Substitutions in a minibinder against an SRPBCC domain-containing protein

The target is an SRPBCC domain-containing protein from an Anaerolineales bacterium.

Target sequence: MTTTSSRSIRISWKFSHPPVKVWQAWTDSSIVKLWFGSDPNGKVLDAKLDVQVNGSFSVTFANSDGTEFTAQGIYKEVNEPKRLVFTWGWANQPEVNELISLEFSPDGDGTLMTFEQSNIDPSTSMHNYEEGWRSTFQKLERALETINP

Starting minibinder sequence: PLSEEELLRQLEQFEQQGERYKESLERLKAEGASPEELEERMREYAKAASQEYRQFMAEAQASGVDTSALARRAQDTMFFFYGALQRIRLSQ

The two are predicted to dock like this:
């Protein structure tokens, strides 16, 4: 029961770029540095991505007031350019087994990205999570337009 | 050092204050506040929330109890908070 009672968030987002480009934005550290984080005026200070099964990632970013966070996890599935799955957590925390899965499906000349974050702690405000990720995906949209004018 | 119960109360207060900041920004926008006023208020709220977050994280670390679940809640809240304020400010 407890292992199946966790909450999840699903977000579908359309991009006018093909799946290989959206995949690149999630897996190329130089591109991740352009968009990661929910604060539109924040910045990524460091991004280290070892994109392979059992490889790790860490992304350190700052909100515009200078407050820093480091997200980290382990890649569980890497099926370029269709599917990416990794654990999600914060540095210096015990492993909590939250999981992010991404699917990138062709949508005409663009991509439908299906994002799911699962195993979310029941005490967490799901509304804040969803709003934050949507803000983050708007940044991703802008980053894709910058690198593919 | 604070007990786990005191830390939980502080965390809940921090979460509630974040909701009040969002509600305040929504009211200002609905009342026709200028873009400049909204941006200034948002920066003030984000700064205050960040200070409260840093204080909570310091108290949690100093407590000597296992506070990993509480710390994670605070980090999750702060990770998404600023984006939520920006969406309110920039929405129609």
């Amino acid at each position: 029961m407890t292992t199946t009672s966790s909450r999840s968030i699903r977000i579908s987002w359309k991009f006018s770029h093909p799946p290989v480009k959206v995949w690149q934005a999630w897996t190329d550290s130089s591109i991740v540095k352009l968009w990661f984080g929910s604060d539109p005026n924040g910045k990524v200070l460091d991004a280290k991505l070892d994109v392979q099964v059992n490889g790790s990632f860490s992304v350190t970013f700052a909100n515009s007031d200078g407050t820093e966070f480091t997200a980290q996890g382990i890649y569980k599935e890497v099926n370029e350019p269709k599917r990416l799955v990794f654990t999600w957590g914060w540095a210096n925390q015990p492993e909590v087994n939250e999981l992010i899965s991404l699917e990138f499906s062709p949508d005409g000349d663009g991509t439908l990205m299906t994002f799911e974050q699962s195993n979310i702690d029941p005490s967490t405000s799901m509304h804040n999570y969803e709003e934050g990720w949507r803000s983050t995906f708007q940044k991703l949209e802008r980053a894709l337009e910058t690198i593919n004018p | 050092p604070l007990s786990e119960e005191e830390l939980l109360r502080q965390l809940e207060q921090f979460e509630q204050q974040g909701e009040r900041y969002k509600e305040s920004l929504e009211r200002l926008k609905a009342e026709g506040a200028s873009p400049e006023e909204l941006e200034e208020r948002m920066r003030e709220y984000a700064k205050a929330a960040s200070q409260e977050y840093r204080q909570f994280m310091a108290e949690a670390q100093a407590s000597g109890v296992d506070t990993s679940a509480l710390a994670r809640r605070a980090q999750d809240t702060m990770f998404f908070f600023y984006g939520a304020l920006q969406r309110i400010r920039l929405s129609q």

All structures and binding outcomes described here are computational predictions, not measurements.

The first mutant carries Q86N, in the binder's third helix, and the predicted consequence is stronger binding. Both the original glutamine and the asparagine rest against target Pro40. The substitution keeps the amide and shortens the side chain by one methylene, which may make it easier to hold in place, but the contacts show no clear reason for the gain. Q86N is kept, and this mutant becomes the baseline, the best design so far.

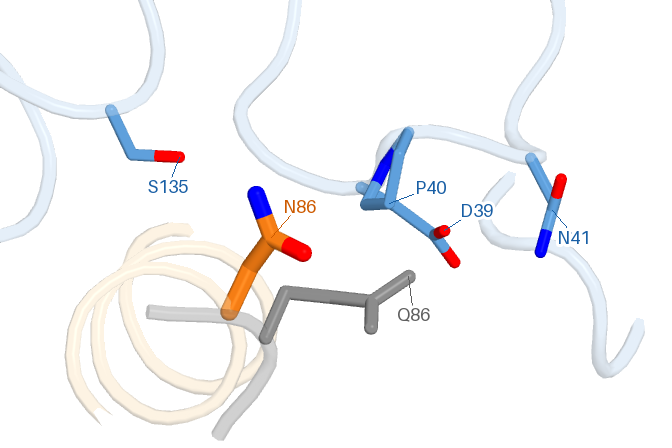
Q86N near target Asp39, Pro40, Asn41 and Ser135, with the old side chain in gray, the new one in orange and target residues in blue. Here and below, any dashes link polar atoms that lie close in one sampled model; the discussion ignores those that don't recur across predictions.

For the R73K mutant, predicted affinity stays level with the baseline. Arg73, in the binder's third helix, lies against target Ser123, and lysine keeps that contact while adding a hydrogen bond to the same serine. Either long, positively charged side chain seems to serve here, and the added bond brings no evident benefit. The baseline retains arginine.

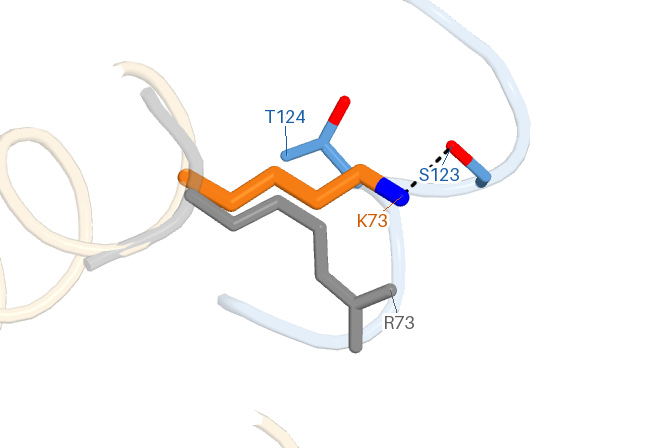
R73K beside target Ser123 and Thr124.

F79V is likely a major setback. In the baseline, Phe79 reaches from the binder's third helix into an aromatic cluster formed by target Phe36, Phe61, Trp88 and Trp90, and it also makes a backbone hydrogen bond with target Ser38. The valine mutant cannot be placed reliably on the target, so its contacts are unknown. Valine is hydrophobic but much smaller, and it probably cannot fill the space that the ring occupies. The substitution is discarded.

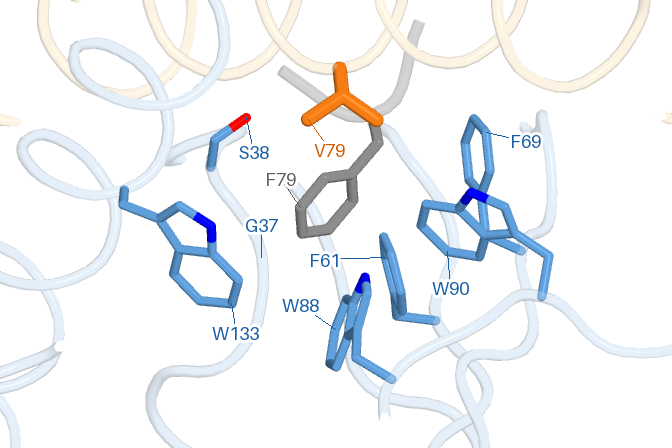
F79V, overlaid on the baseline pose, among target Ser38, Phe61, Phe69, Trp88, Trp90 and Trp133.

The computed consequence of S50K, in the binder's second helix, is weaker binding. Serine forms a hydrogen bond with target Asp65, whereas lysine lies against that aspartate and forms a salt bridge. Elsewhere, binder Arg87 loses contact with target Ser135. Opposite charges look like a good match, but the pairing may not repay the cost of accommodating a long, flexible side chain where a small hydroxyl already reaches. Serine stays.

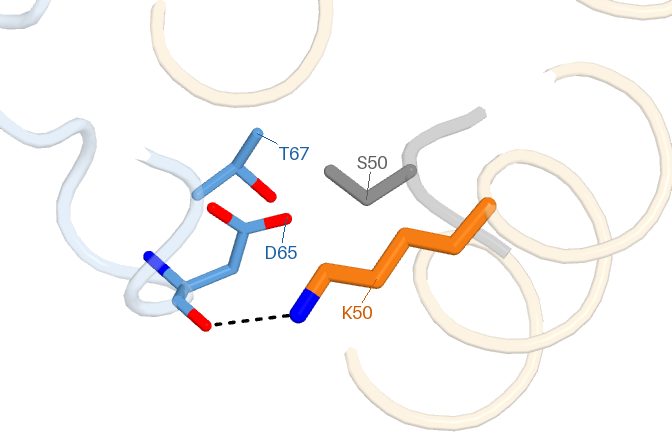
S50K next to target Asp65 and Thr67.

For the Y53D mutant, modelled affinity falls far below the baseline. Tyr53, in the binder's second helix, rests on target Thr67, while aspartate finds no lasting partner. A new contact between binder Arg72 and target Val96 does not compensate. The loss probably reflects removal of the ring's packing surface, and a negative charge may also be unwelcome near target Asp65. Tyrosine is retained.

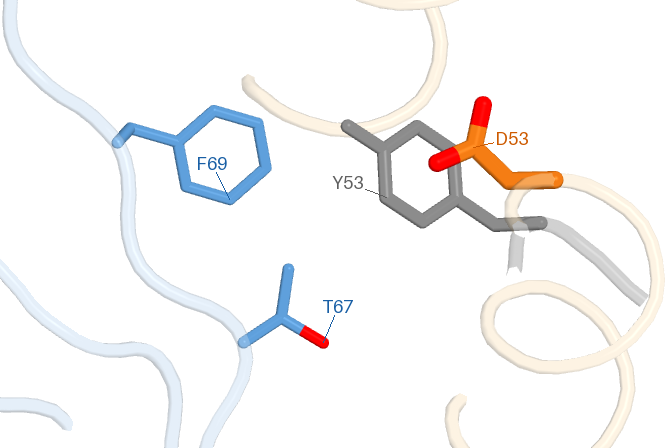
Y53D with target Thr67 and Phe69.

L90T is likely a large improvement. Leu90, near the end of the binder's third helix, has no persistent contact with the target, and threonine only grazes target Gln138. The other differences are distant: binder Glu15 and Glu19 both come against target His127, and binder Arg73 shifts from target Ser123 to Thr124. A smaller, polar residue may suit this edge of the interface better than an unused hydrophobic one, but the local contacts do not explain the size of the gain. L90T joins Q86N in the baseline.

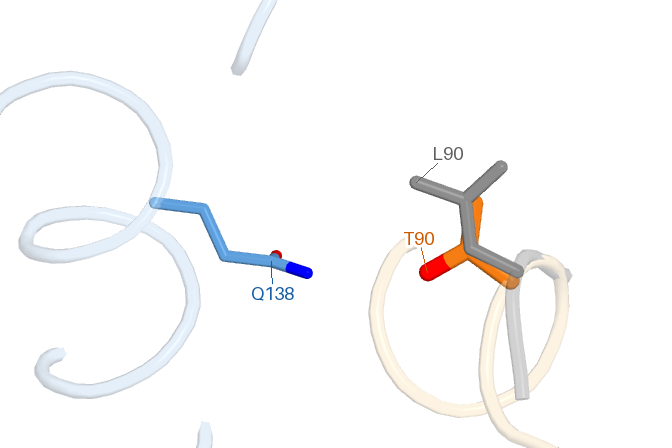
L90T near target Gln138.

Y53F is predicted to weaken binding. Phenylalanine lies on target Thr67 just as tyrosine does, and binder Phe79 gains a contact with target Trp88. However, binder Glu15 and Glu19 leave target His127, and binder Arg73 leaves target Thr124. No hydrogen bond to the target is seen for the tyrosine hydroxyl, so its contribution may be indirect, perhaps through how the binder sits. Together with Y53D, this suggests that both ring and hydroxyl matter, and the baseline keeps tyrosine.

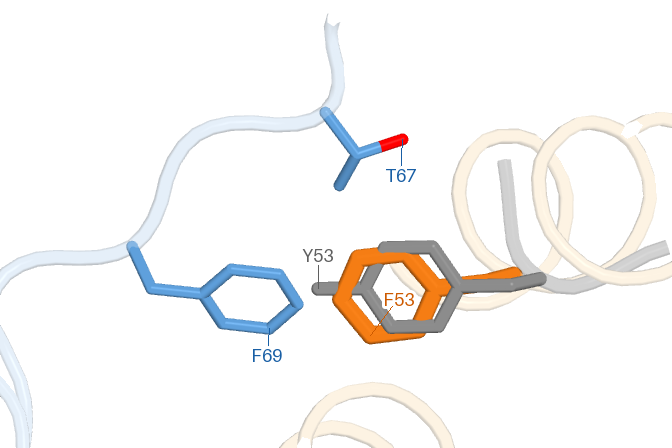
Y53F alongside target Thr67 and Phe69.

With R72H, expected affinity drops sharply relative to the baseline. Arg72, in the binder's third helix, touches target Val96, forms a salt bridge with target Asp121 and hydrogen-bonds to target Ser123. Histidine instead settles against target Trp90 and Gln93, with a hydrogen bond to the latter. The binder also loses the contacts of its Glu15 and Glu19 with target His127, and of its Ser68 with target Pro94. Being shorter and mostly neutral, histidine probably cannot replace arginine's link to an acidic part of the target. The substitution is not kept.

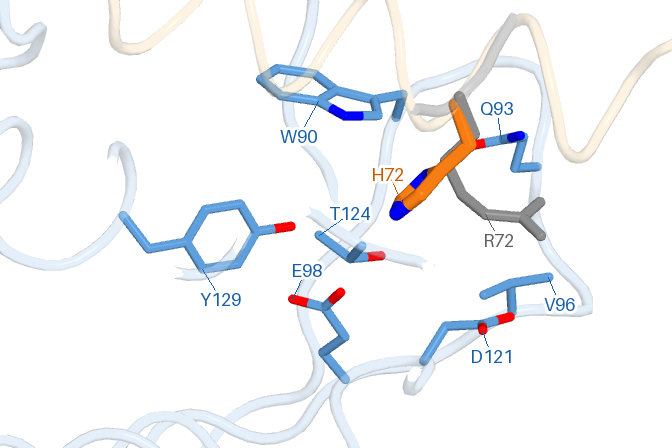
R72H among target Trp90, Gln93, Val96, Glu98 and Asp121.

R87E is likely a wash. Arg87, in the binder's third helix, contacts target Glu131, Arg134 and Ser135, forming a salt bridge with the glutamate while sitting close to the like-charged arginine. The new glutamate still touches target Glu131, and it hydrogen-bonds to target Gln138 and the backbone of target Ser135. Binder Met42 and Phe79 also gain contacts with target Pro40 and Gly37, respectively. Because this target surface carries both charges, a reversal may simply exchange one compromise for another. Arginine remains in the baseline.

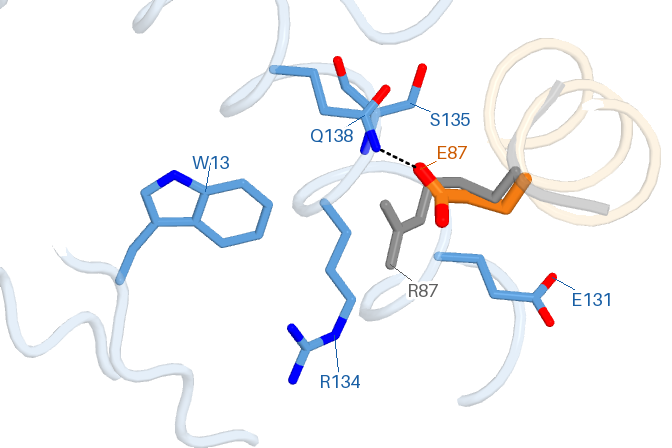
R87E near target Glu131, Arg134, Ser135 and Gln138.

When S50K is made on the baseline that now contains L90T, the predicted consequence is much weaker binding. The serine's hydrogen bond with target Asp65 gives way to a lysine that lies along this residue and bonds to its backbone. Neighboring binder Arg54 loses both its salt bridge with target Asp65 and its hydrogen bond with target Thr67, and binder Glu15 leaves target His127. New contacts from binder Met78 to target Asn63 and from binder Phe79 to target Trp88 do not make up the difference. Lysine fares poorly in both backgrounds, plausibly because it is too long for the site, and here it may also displace Arg54. Serine is again retained.

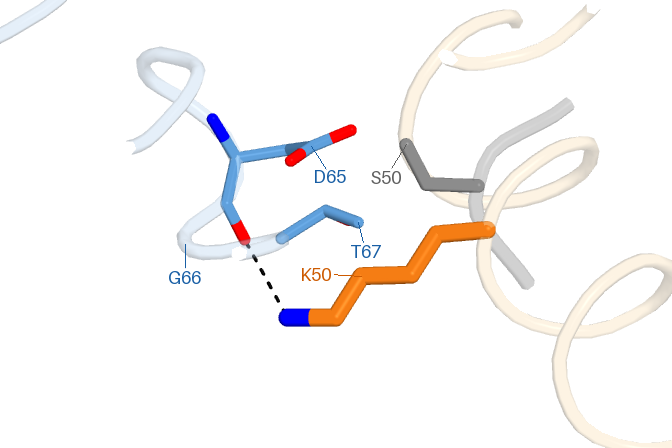
S50K beside target Asp65, Gly66 and Thr67.

For the F80Q mutant, computed affinity rises above the baseline. Phe80, in the binder's third helix, lies against target Asn128, Tyr129, Gly132 and Trp133. Glutamine stays against Tyr129 and forms hydrogen bonds with the target backbone at Tyr129, Glu131 and Gly132. Backbone groups near the start of a helix often lack partners, so an amide may suit this spot better than a nonpolar ring. Elsewhere, binder Ser50, Arg72 and Arg73 gain packing with target Asp65, Asp121 and Ser123, respectively, while binder Glu15, Glu19 and Lys22 lose interactions with the target's His127 and Asn128. F80Q is carried forward with Q86N and L90T.

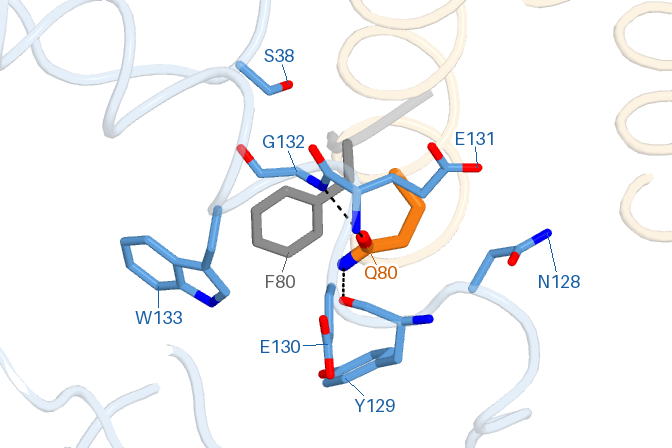
F80Q with target Ser38 and the stretch from Asn128 to Trp133.

Y82F is likely neutral. Tyr82, in the binder's third helix, rests against target Ser38, Asp39 and Asn63 and hydrogen-bonds to target Asp65. Phenylalanine preserves the packing but lacks that bond, while binder Ser50 regains its own hydrogen bond to Asp65. The ring therefore seems to do most of the work here, in contrast to position 53, where the same substitution is unfavorable. The baseline is unchanged.

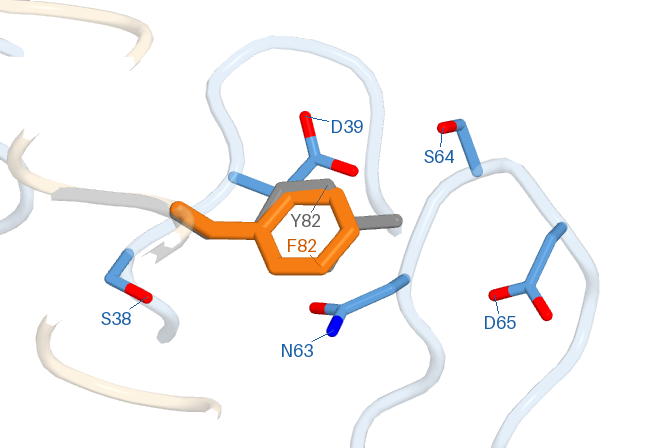
Y82F near target Ser38, Asp39, Asn63 and Asp65.

The modelled consequence of N86S is preserved binding. In the current baseline, binder Asn86 touches target Pro40 and Ser135 and forms hydrogen bonds with target Ser135 and Gln138. Serine keeps those bonds and the proline contact, which suggests that a short polar side chain is sufficient. Binder Arg54 loses its salt bridge with target Asp65 and binder Arg72 its packing with target Asp121, without evident net cost. Asparagine stays.

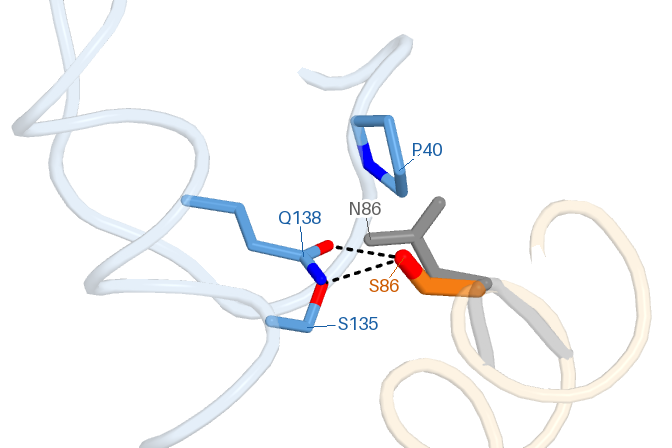
N86S with target Pro40, Ser135 and Gln138.

For the F79W mutant, predicted affinity holds at about the baseline level. Binder Phe79 now contacts target Gly37, Ser38, Phe61, Trp90, Gly132 and Trp133. Tryptophan keeps all of these, along with the backbone hydrogen bond to Ser38, and also reaches target Phe36. Binder Ser50 gains a hydrogen bond to target Asp65. Set beside F79V, this suggests that the pocket needs a large side chain but offers no further reward for exceeding phenylalanine, which is retained.

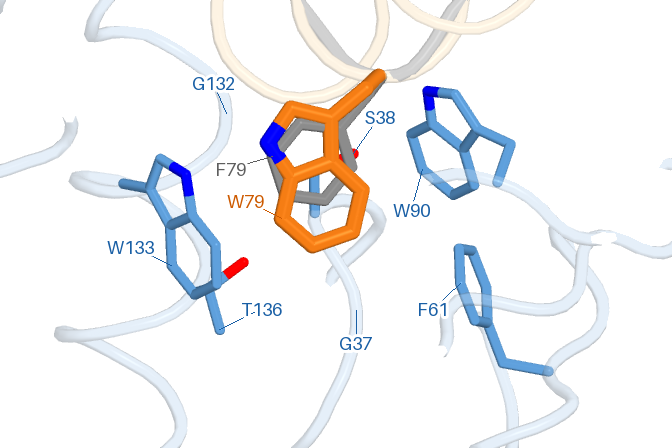
F79W among target Gly37, Ser38, Phe61, Trp90, Gly132 and Trp133.

K22L is expected to make little difference. Lys22, in the binder's first helix, only brushes target Asn128 and Glu131, and leucine makes similarly faint contact with Asn128. Binder Glu19 and Ser50 gain hydrogen bonds to target Asn128 and Asp65, respectively, and binder Ala84 meets target Glu131. The position appears too peripheral in this baseline for its charge to matter much, and the substitution is not adopted.

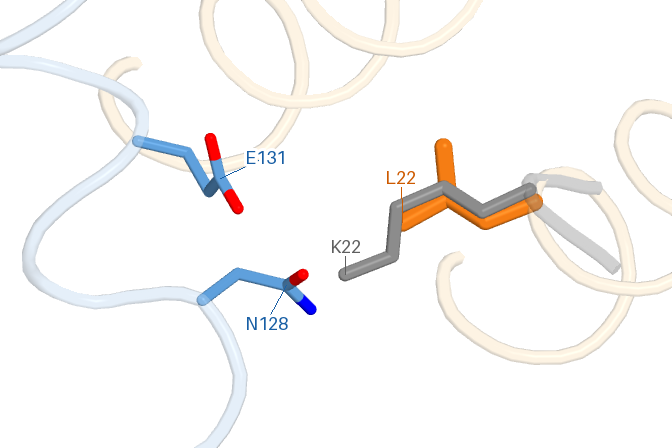
K22L beside target Asn128 and Glu131.

The best design overall combines F80Q, Q86N and L90T. It is predicted to bind far better than the starting design, and its interface is modelled with confidence.

Final minibinder sequence: PLSEEELLRQLEQFEQQGERYKESLERLKAEGASPEELEERMREYAKAASQEYRQFMAEAQASGVDTSALARRAQDTMFQFYGALNRIRTSQ

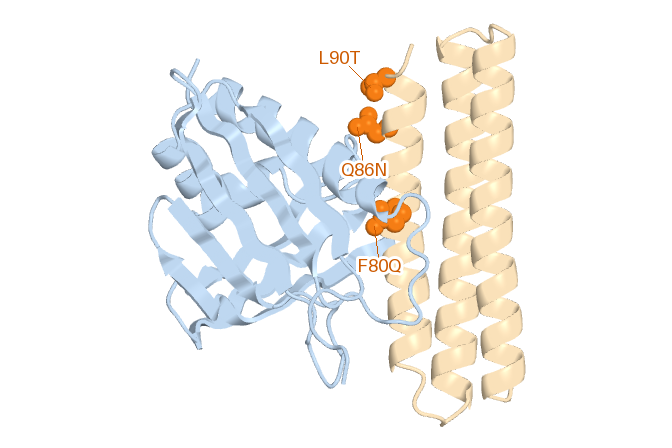
The final complex, with the target in pale blue, the binder in pale orange and the side chains changed by F80Q, Q86N and L90T as orange spheres.

Against this target, the predictions favor a binder whose third helix places a large aromatic residue at position 79, either phenylalanine or tryptophan, against target Phe61, Trp90 and Trp133. Around this anchor they favor polar side chains: arginine at 72 to reach target Glu98 or Asp121, glutamine at 80 to bond with the target backbone, and asparagine or serine at 86 to meet target Ser135 and Gln138. Threonine is strongly preferred to leucine at 90, although the reason is unclear. In the second helix, the preferred residues are a small serine at 50 beside target Asp65 and tyrosine at 53 against target Thr67 and Phe69. Binder Arg54 bonds to target Asp65 and Thr67, and binder Asp76 to target Trp90 and Tyr129, in both the starting and final designs, but neither is tested by substitution.

Binder positions 22, 73, 82 and 87 tolerate the alternative tried at each, and an added hydrogen bond or salt bridge does not by itself ensure better predicted binding. The predictions disfavor shrinking the anchor at 79 to valine, replacing the long positive side chain at 72 with histidine, introducing lysine at 50, and removing either the ring or the hydroxyl at 53.